Interviewer: The target is a predicted DNA-binding protein with a PD1-like DNA-binding motif, from Oscillospiraceae.

Target sequence: MPAIMNHKIGRLLAIRLGPGEDLLRGILESCQKYDFQNAALLSGIGSLKEVRIFNECLMSTTGEEIVYGYDQEPRAWGGRQGVMELCSVKGTVYTSPNGKSTHDLHVAFSNSAGTVLGGRLAEGSLVNLTAEIVIGELL

Starting antibody Fv: VH: QVQLVQSGAEVKKPGESVKVSCKASGYTFTGYIMHWVRQAPGQGLEWMGWIKPHNGKTQYNEKFKGRVTITADKSTSTAYMELSSLRSEDTAVYYCARGFFEYDYWGQGTTVTVSS VL: DIQMTQSPSSLSASVGDRVTITCKASQNIDRDLAWYQQKPGKAPKLLISSASRLASGVPSRFSGSGSGTDFTLTISSLQPEDFATYFCQQYYTVPSTFGQGTKVEIK

In silico complex, binder last:
Amino acid sequence: MPAIMNHKIGRLLAIRLGPGEDLLRGILESCQKYDFQNAALLSGIGSLKEVRIFNECLMSTTGEEIVYGYDQEPRAWGGRQGVMELCSVKGTVYTSPNGKSTHDLHVAFSNSAGTVLGGRLAEGSLVNLTAEIVIGELL
Amino acid sequence: QVQLVQSGAEVKKPGESVKVSCKASGYTFTGYIMHWVRQAPGQGLEWMGWIKPHNGKTQYNEKFKGRVTITADKSTSTAYMELSSLRSEDTAVYYCARGFFEYDYWGQGTTVTVSS
Amino acid sequence: DIQMTQSPSSLSASVGDRVTITCKASQNIDRDLAWYQQKPGKAPKLLISSASRLASGVPSRFSGSGSGTDFTLTISSLQPEDFATYFCQQYYTVPSTFGQGTKVEIK
Repeated sequence: MPAIMNHKIGRLLAIRLGPGEDLLRGILESCQKYDFQNAALLSGIGSLKEVRIFNECLMSTTGEEIVYGYDQEPRAWGGRQGVMELCSVKGTVYTSPNGKSTHDLHVAFSNSAGTVLGGRLAEGSLVNLTAEIVIGELL
Repeated sequence: QVQLVQSGAEVKKPGESVKVSCKASGYTFTGYIMHWVRQAPGQGLEWMGWIKPHNGKTQYNEKFKGRVTITADKSTSTAYMELSSLRSEDTAVYYCARGFFEYDYWGQGTTVTVSS
Repeated sequence: DIQMTQSPSSLSASVGDRVTITCKASQNIDRDLAWYQQKPGKAPKLLISSASRLASGVPSRFSGSGSGTDFTLTISSLQPEDFATYFCQQYYTVPSTFGQGTKVEIK
């Protein structure tokens, strides 16, 4: 039996994040500012210069973040910083009545070779030029 | 540059009320949440509540429920915290602090002394 | 409410020492933890957010780690200006709560 939650659409937020801004923090802070206690990401696209994700499908058994793009030591990683296309950021943000805030956000992004990768969005994923995100309030 | 300037020290008697102000500058006042945190002498920090200046919504620590009122005046970029029915254990330094989650800027603190 | 327990409550160290302060939450708080530095007579200053994110203008000798319930603040090479009391804060749920503080004294 599926768990079913019947919602109505409330307000919409369209936000634009600029260079160097943190994708996850920008989404969470916008929801907090406007009291979006229960929110769904309806659209999210842009470009990223660094992506941090969790992804068990890449055989990571440690629970550590996987980092794409510029790292803290470019020469140790081949000296290359790639710009990536943010193809999608989707998921939900929830703040309970007692103030507990949780989120479940996933990204799909592509590299310069056209390979699409993805996983659960982690803090430290940085916008290259812009990220444009539409957030819907669930009532 | 972000600055939070609080009103001066206050000496009160038990049963009285105190209202502390926090004037913000250097940022869009309605763009952030304002918190109030206190620190009793030789003690740690204790969160009292917050206000969202853009709509006036508040949330209070249940410990202070009924005694604390937090307000904001958008026209002067000033937040206020009022604590009523003061007791000697309310003697503390009261801080305003800005942030959605962590507090990245703090006021200088306002010492409130409650003595019989 | 979520209790935050710091240890040690105080320590003495020499300039250049590596200093480690721990903070334990009474329940899982994910990575919703901040560290603050407070000097006598001054307001707290943010050092670290989200367990490990260094705040702007904070020297790189400060670092944070941990998730869940166990968190650590590390000063890799103690400097004279690091003489202060350090607090952790959880912002996972209301009310936000702080550790009791760790006083760092220079020998």

Designer: All structures and binding effects here are computed predictions, not measurements.

Interviewer: Numbering each chain sequentially, what comes of asparagine in place of heavy Lys57 and arginine in place of heavy Phe100?

Designer: Predicted affinity falls sharply, with no reliable pose. In the starting design, Lys57 forms a salt bridge with target Asp35, and Phe100 rests against the target helix at Glu29, Gln32 and Lys33. Either loss could be responsible.

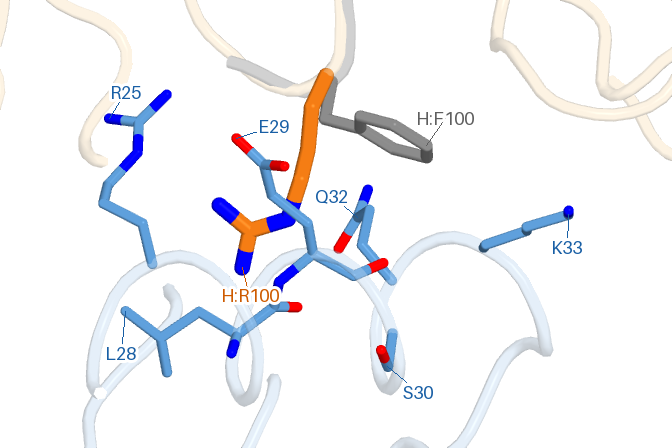
Arginine (orange) in place of heavy Phe100 (gray), overlaid on the earlier pose near target Glu29, Gln32 and Lys33 (blue). The close-ups each come from a single predicted structure, whose polar contacts are dashed; the text counts only contacts that most of the models share.

Interviewer: And glutamine in place of light Arg53?

Designer: The calculation strongly disfavors it and cannot place the antibody confidently. Arg53, in CDR-L2, pairs with target Glu123, despite the like charge of target Arg25 nearby. Neutral glutamine cannot form that salt bridge, which may matter in this starting interface.

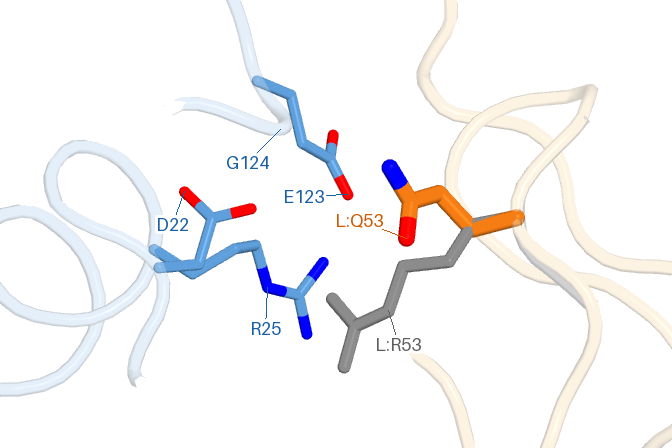
Glutamine in place of light Arg53, overlaid on the earlier pose near target Arg25 and Glu123.

Interviewer: What about arginine in place of heavy Asn55, with phenylalanine in place of light Arg53?

Designer: This variant underperforms badly in silico, and its pose is uncertain. Asn55 only grazes target Asp35, while Arg53 supplies the Glu123 bridge. The blame cannot be divided.

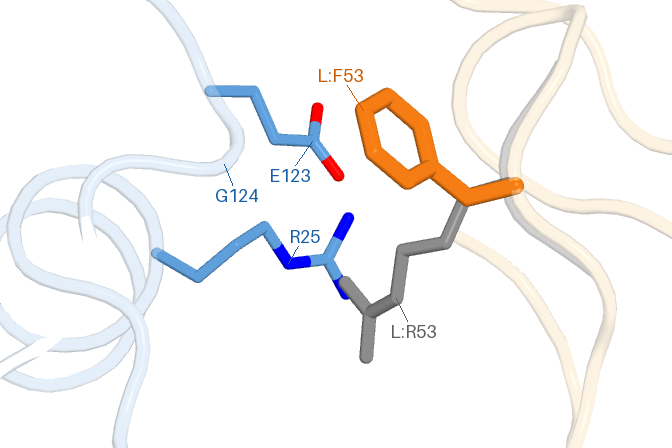
Phenylalanine in place of light Arg53, overlaid on the earlier pose near target Arg25, Glu123 and Gly124.

Interviewer: Take asparagine in place of heavy Lys52, tryptophan in place of heavy Glu102 and threonine in place of light Val94.

Designer: The modelled interaction gets much weaker, leaving no dependable pose. In the incumbent, Lys52 bonds to target Asp35 and the Gln32 backbone, Glu102 pairs with target Arg25, and Val94 meets target Asn98. Removing two salt bridges together is a plausible cause.

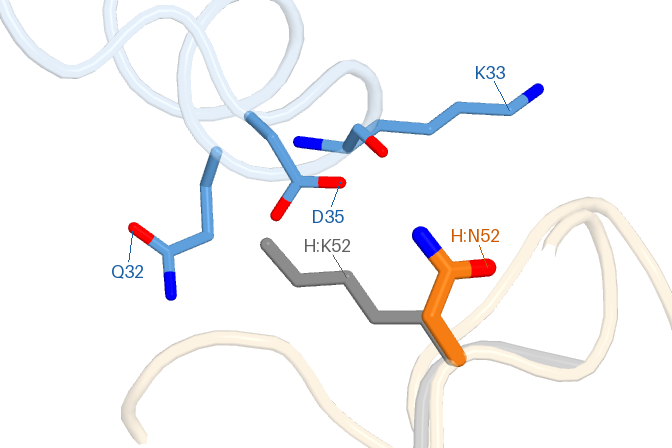
Asparagine in place of heavy Lys52, overlaid on the earlier pose near target Gln32, Lys33 and Asp35.

Interviewer: How about aspartate in place of heavy Gly31 and serine in place of light Val94?

Designer: Predicted affinity rises, and this becomes the incumbent. Gly31 in CDR-H1 hardly reaches target Lys33, whereas aspartate forms a salt bridge with it. Serine gives up valine's packing on target Asn98 but keeps the backbone hydrogen bond. The new bridge probably helps, though neither substitution is isolated.

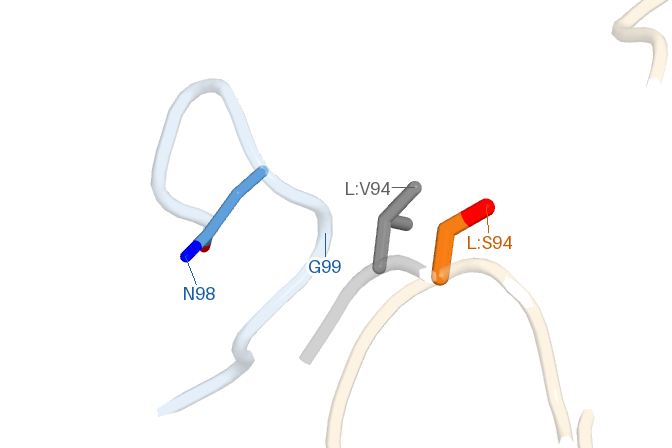
Serine in place of light Val94, beside target Asn98 and Gly99.

Interviewer: Glutamate in place of light Asp30?

Designer: The calculation shows no real preference, so the incumbent stays. Aspartate has no steady contact, and the longer glutamate merely brushes target Lys100. Heavy Lys52 also loses its packing against target Lys33.

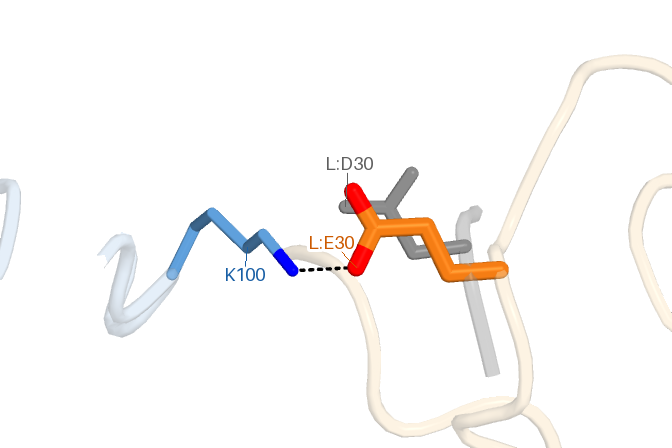
Glutamate in place of light Asp30, near target Lys100.

Interviewer: In the heavy chain, what of serine in place of Asp31, leucine in place of Lys52 and isoleucine in place of Phe100?

Designer: Predicted affinity drops steeply, and no trustworthy pose emerges. The substitutions remove the charges that pair with target Lys33 and Asp35, along with an aromatic ring lying on the helix. Any of these could contribute.

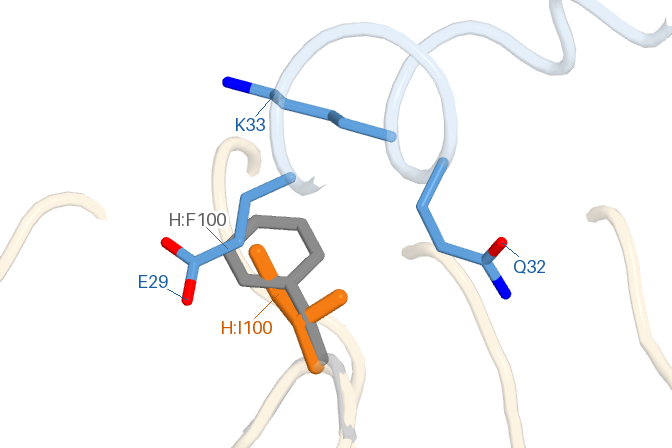
Isoleucine in place of heavy Phe100, overlaid on the earlier pose near target Glu29, Gln32 and Lys33.

Interviewer: And glutamate in place of heavy Phe101 alone?

Designer: It is heavily disfavored by the calculation, with no settled pose. This CDR-H3 ring covers target Leu28, Glu29 and Gln32. Glutamate presumably sacrifices that nonpolar packing while bringing a negative charge near Glu29.

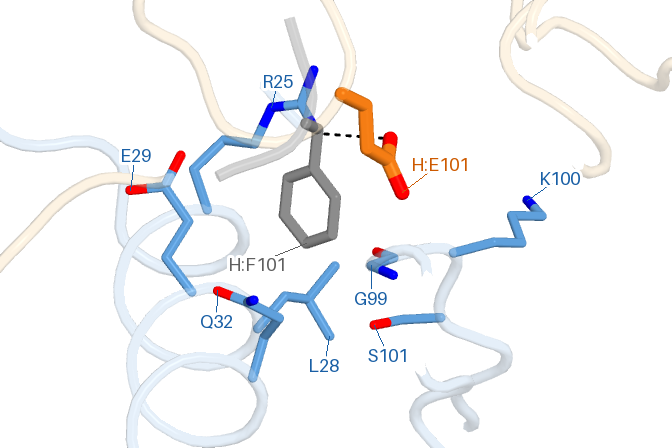
Glutamate in place of heavy Phe101, with target Leu28, Glu29 and Gln32 among the residues drawn.

Interviewer: What happens with aspartate in place of light Tyr92?

Designer: It outperforms the incumbent in silico and replaces it. Tyrosine, in CDR-L3, packs against and hydrogen-bonds to target Lys100. Aspartate keeps the packing, forms a salt bridge with that lysine and adds a backbone hydrogen bond to target Ser101. Charge pairing seems to suit Lys100 better.

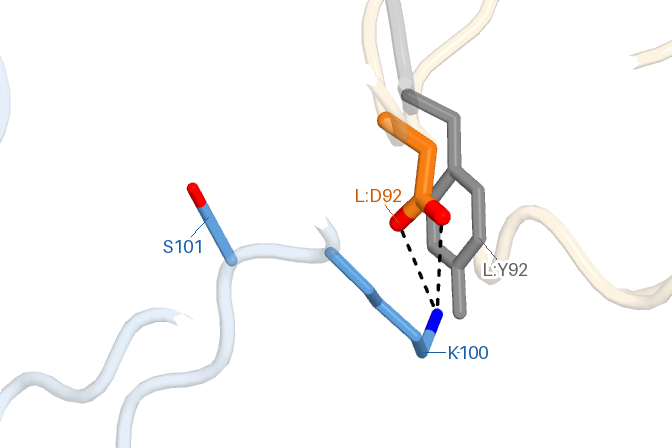
Aspartate in place of light Tyr92, beside target Lys100 and Ser101.

Interviewer: In the light chain, consider glutamate in place of Asp30, lysine in place of Asp32 and lysine in place of Ser52.

Designer: The modelled interaction gets stronger, and all three carry forward. Asp30 by now bridges to target Lys100, and glutamate preserves that. Positions 32 and 52 go from no steady contact to a hydrogen bond with the target Ser101 backbone and a salt bridge with target Glu65, respectively. Light Ser50 also gains a hydrogen bond to target Arg25. These gains may outweigh Lys32 sitting near the like-charged Lys100 and light Asp92 losing its Ser101 bond, but no substitution earns sole credit.

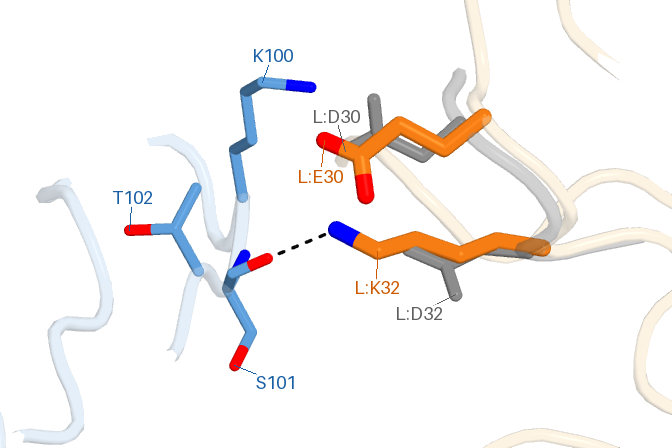
Glutamate in place of light Asp30 and lysine in place of light Asp32, near target Lys100, Ser101 and Thr102.

Interviewer: On that background, phenylalanine in place of light Arg53?

Designer: Predicted affinity holds about level, and the incumbent remains. The ring trades the salt bridge to target Glu123 for packing on Glu123 and Gly124, while light Lys52 comes near the like-charged target Arg52. The bridge looks dispensable here, perhaps because of the ring's packing or the contacts added since the start.

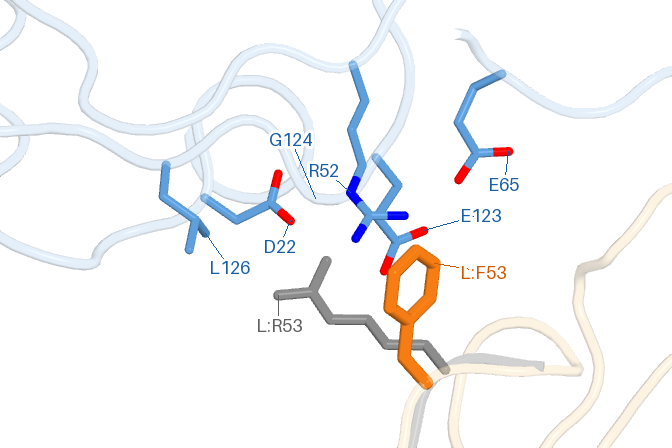
Phenylalanine in place of light Arg53, near target Arg52, Glu123 and Gly124.

Interviewer: What if phenylalanine in place of light Arg53 comes with glutamine in place of heavy Ile33?

Designer: The variant ties with the incumbent in silico and is not adopted. Isoleucine scarcely contacts target Gln32, whereas glutamine hydrogen-bonds to it. The ring, replacing the salt bridge, lies against target Arg52, Glu123 and Gly124.

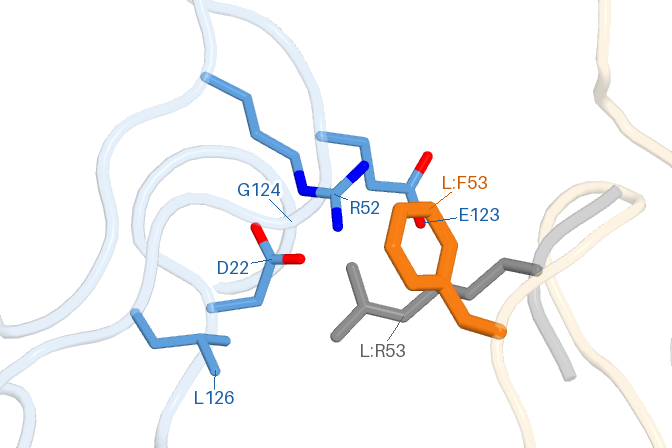
Phenylalanine in place of light Arg53, with target Arg52, Glu123 and Gly124 nearby.

Interviewer: And glutamine in place of heavy Ile33 with glycine in place of light Ala55?

Designer: The modelled interaction is essentially unchanged, so neither is kept. Glutamine again bonds to target Gln32, and light position 55 has no steady contact either way. The new bond may simply replace one with water.

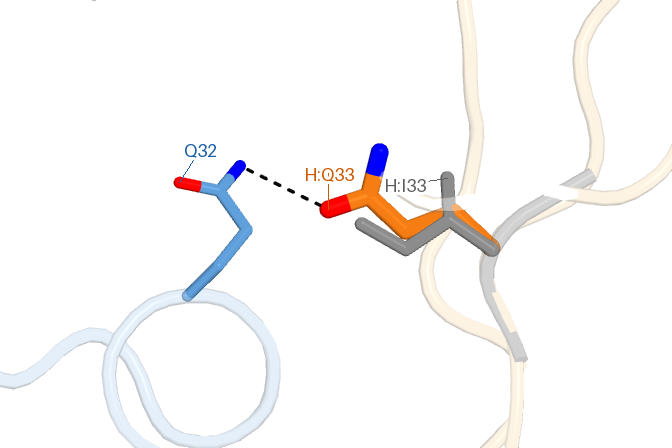
Glutamine in place of heavy Ile33, beside target Gln32.

Interviewer: Asparagine in place of light Pro95?

Designer: Predicted affinity barely moves, and the incumbent stands. Neither residue steadily contacts the target. Light Ser94 gains a hydrogen bond to the target Asn98 backbone, while light Glu30 loses its Lys100 bridge and heavy Lys52 its Lys33 packing, changes that may offset each other.

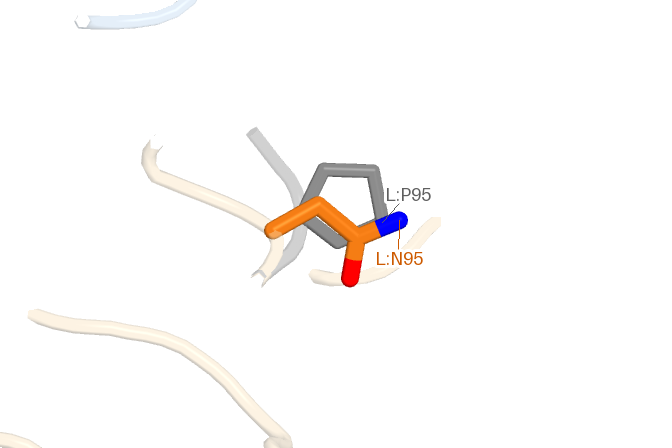
Asparagine in place of light Pro95, with no target residue close enough to draw.

Interviewer: What about threonine in place of heavy Phe101, tyrosine in place of light Ser50 and asparagine in place of light Arg53?

Designer: The calculation disfavors this variant. Threonine only skims target Arg25 and Gln32, losing the ring's helix packing. Tyrosine exchanges hydrogen bonds to target Arg25 and Glu123 for packing on Glu123, and asparagine reduces the Glu123 bridge to a hydrogen bond. Losing Phe101 probably contributes, given the glutamate result there.

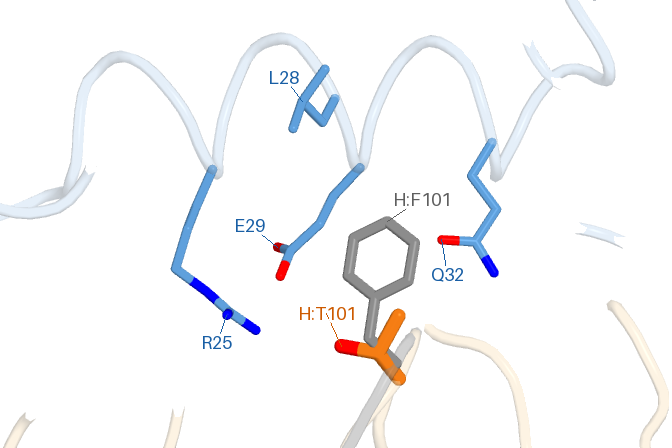
Threonine in place of heavy Phe101, near target Arg25, Leu28, Glu29 and Gln32.

Interviewer: Which design is best overall?

Designer: The incumbent, carrying heavy Asp31 and light Glu30, Lys32, Lys52, Asp92 and Ser94. It far outperforms the start in silico, with a confidently modelled interface.

Its sequence: VH: QVQLVQSGAEVKKPGESVKVSCKASGYTFTDYIMHWVRQAPGQGLEWMGWIKPHNGKTQYNEKFKGRVTITADKSTSTAYMELSSLRSEDTAVYYCARGFFEYDYWGQGTTVTVSS VL: DIQMTQSPSSLSASVGDRVTITCKASQNIERKLAWYQQKPGKAPKLLISSAKRLASGVPSRFSGSGSGTDFTLTISSLQPEDFATYFCQQYDTSPSTFGQGTKVEIK

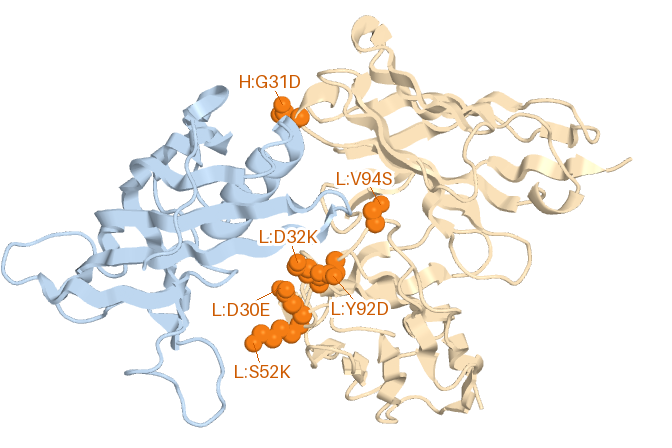
The final complex, with the target pale blue, the binder pale orange and side chains differing from the start as orange spheres.

Interviewer: What does this target want from a binder?

Designer: The predictions favor aromatic packing on its helix, surrounded by complementary charges. Heavy Phe100 and Phe101 cover target Leu28, Glu29, Gln32 and Lys33, with heavy His54 against Lys33 and Tyr34. Acids suit the target's basic residues: heavy Asp31 for Lys33, heavy Glu102 for Arg25, and light Asp92 and Glu30 for Lys100. Lysines suit its acids: heavy Lys52 and Lys57 for Asp35, and light Lys52 for Glu65. Light Ser50, Lys32 and Ser94 add hydrogen bonds, and light position 53, facing Glu123, accepts arginine or phenylalanine in the final background.

The evidence for individual residues is clearest for Phe101 and Asp92, whose positions were changed alone. The calculations argue against glutamate in place of heavy Phe101, glutamine in place of light Arg53 in the starting background, and stripping several charged or aromatic contacts at once.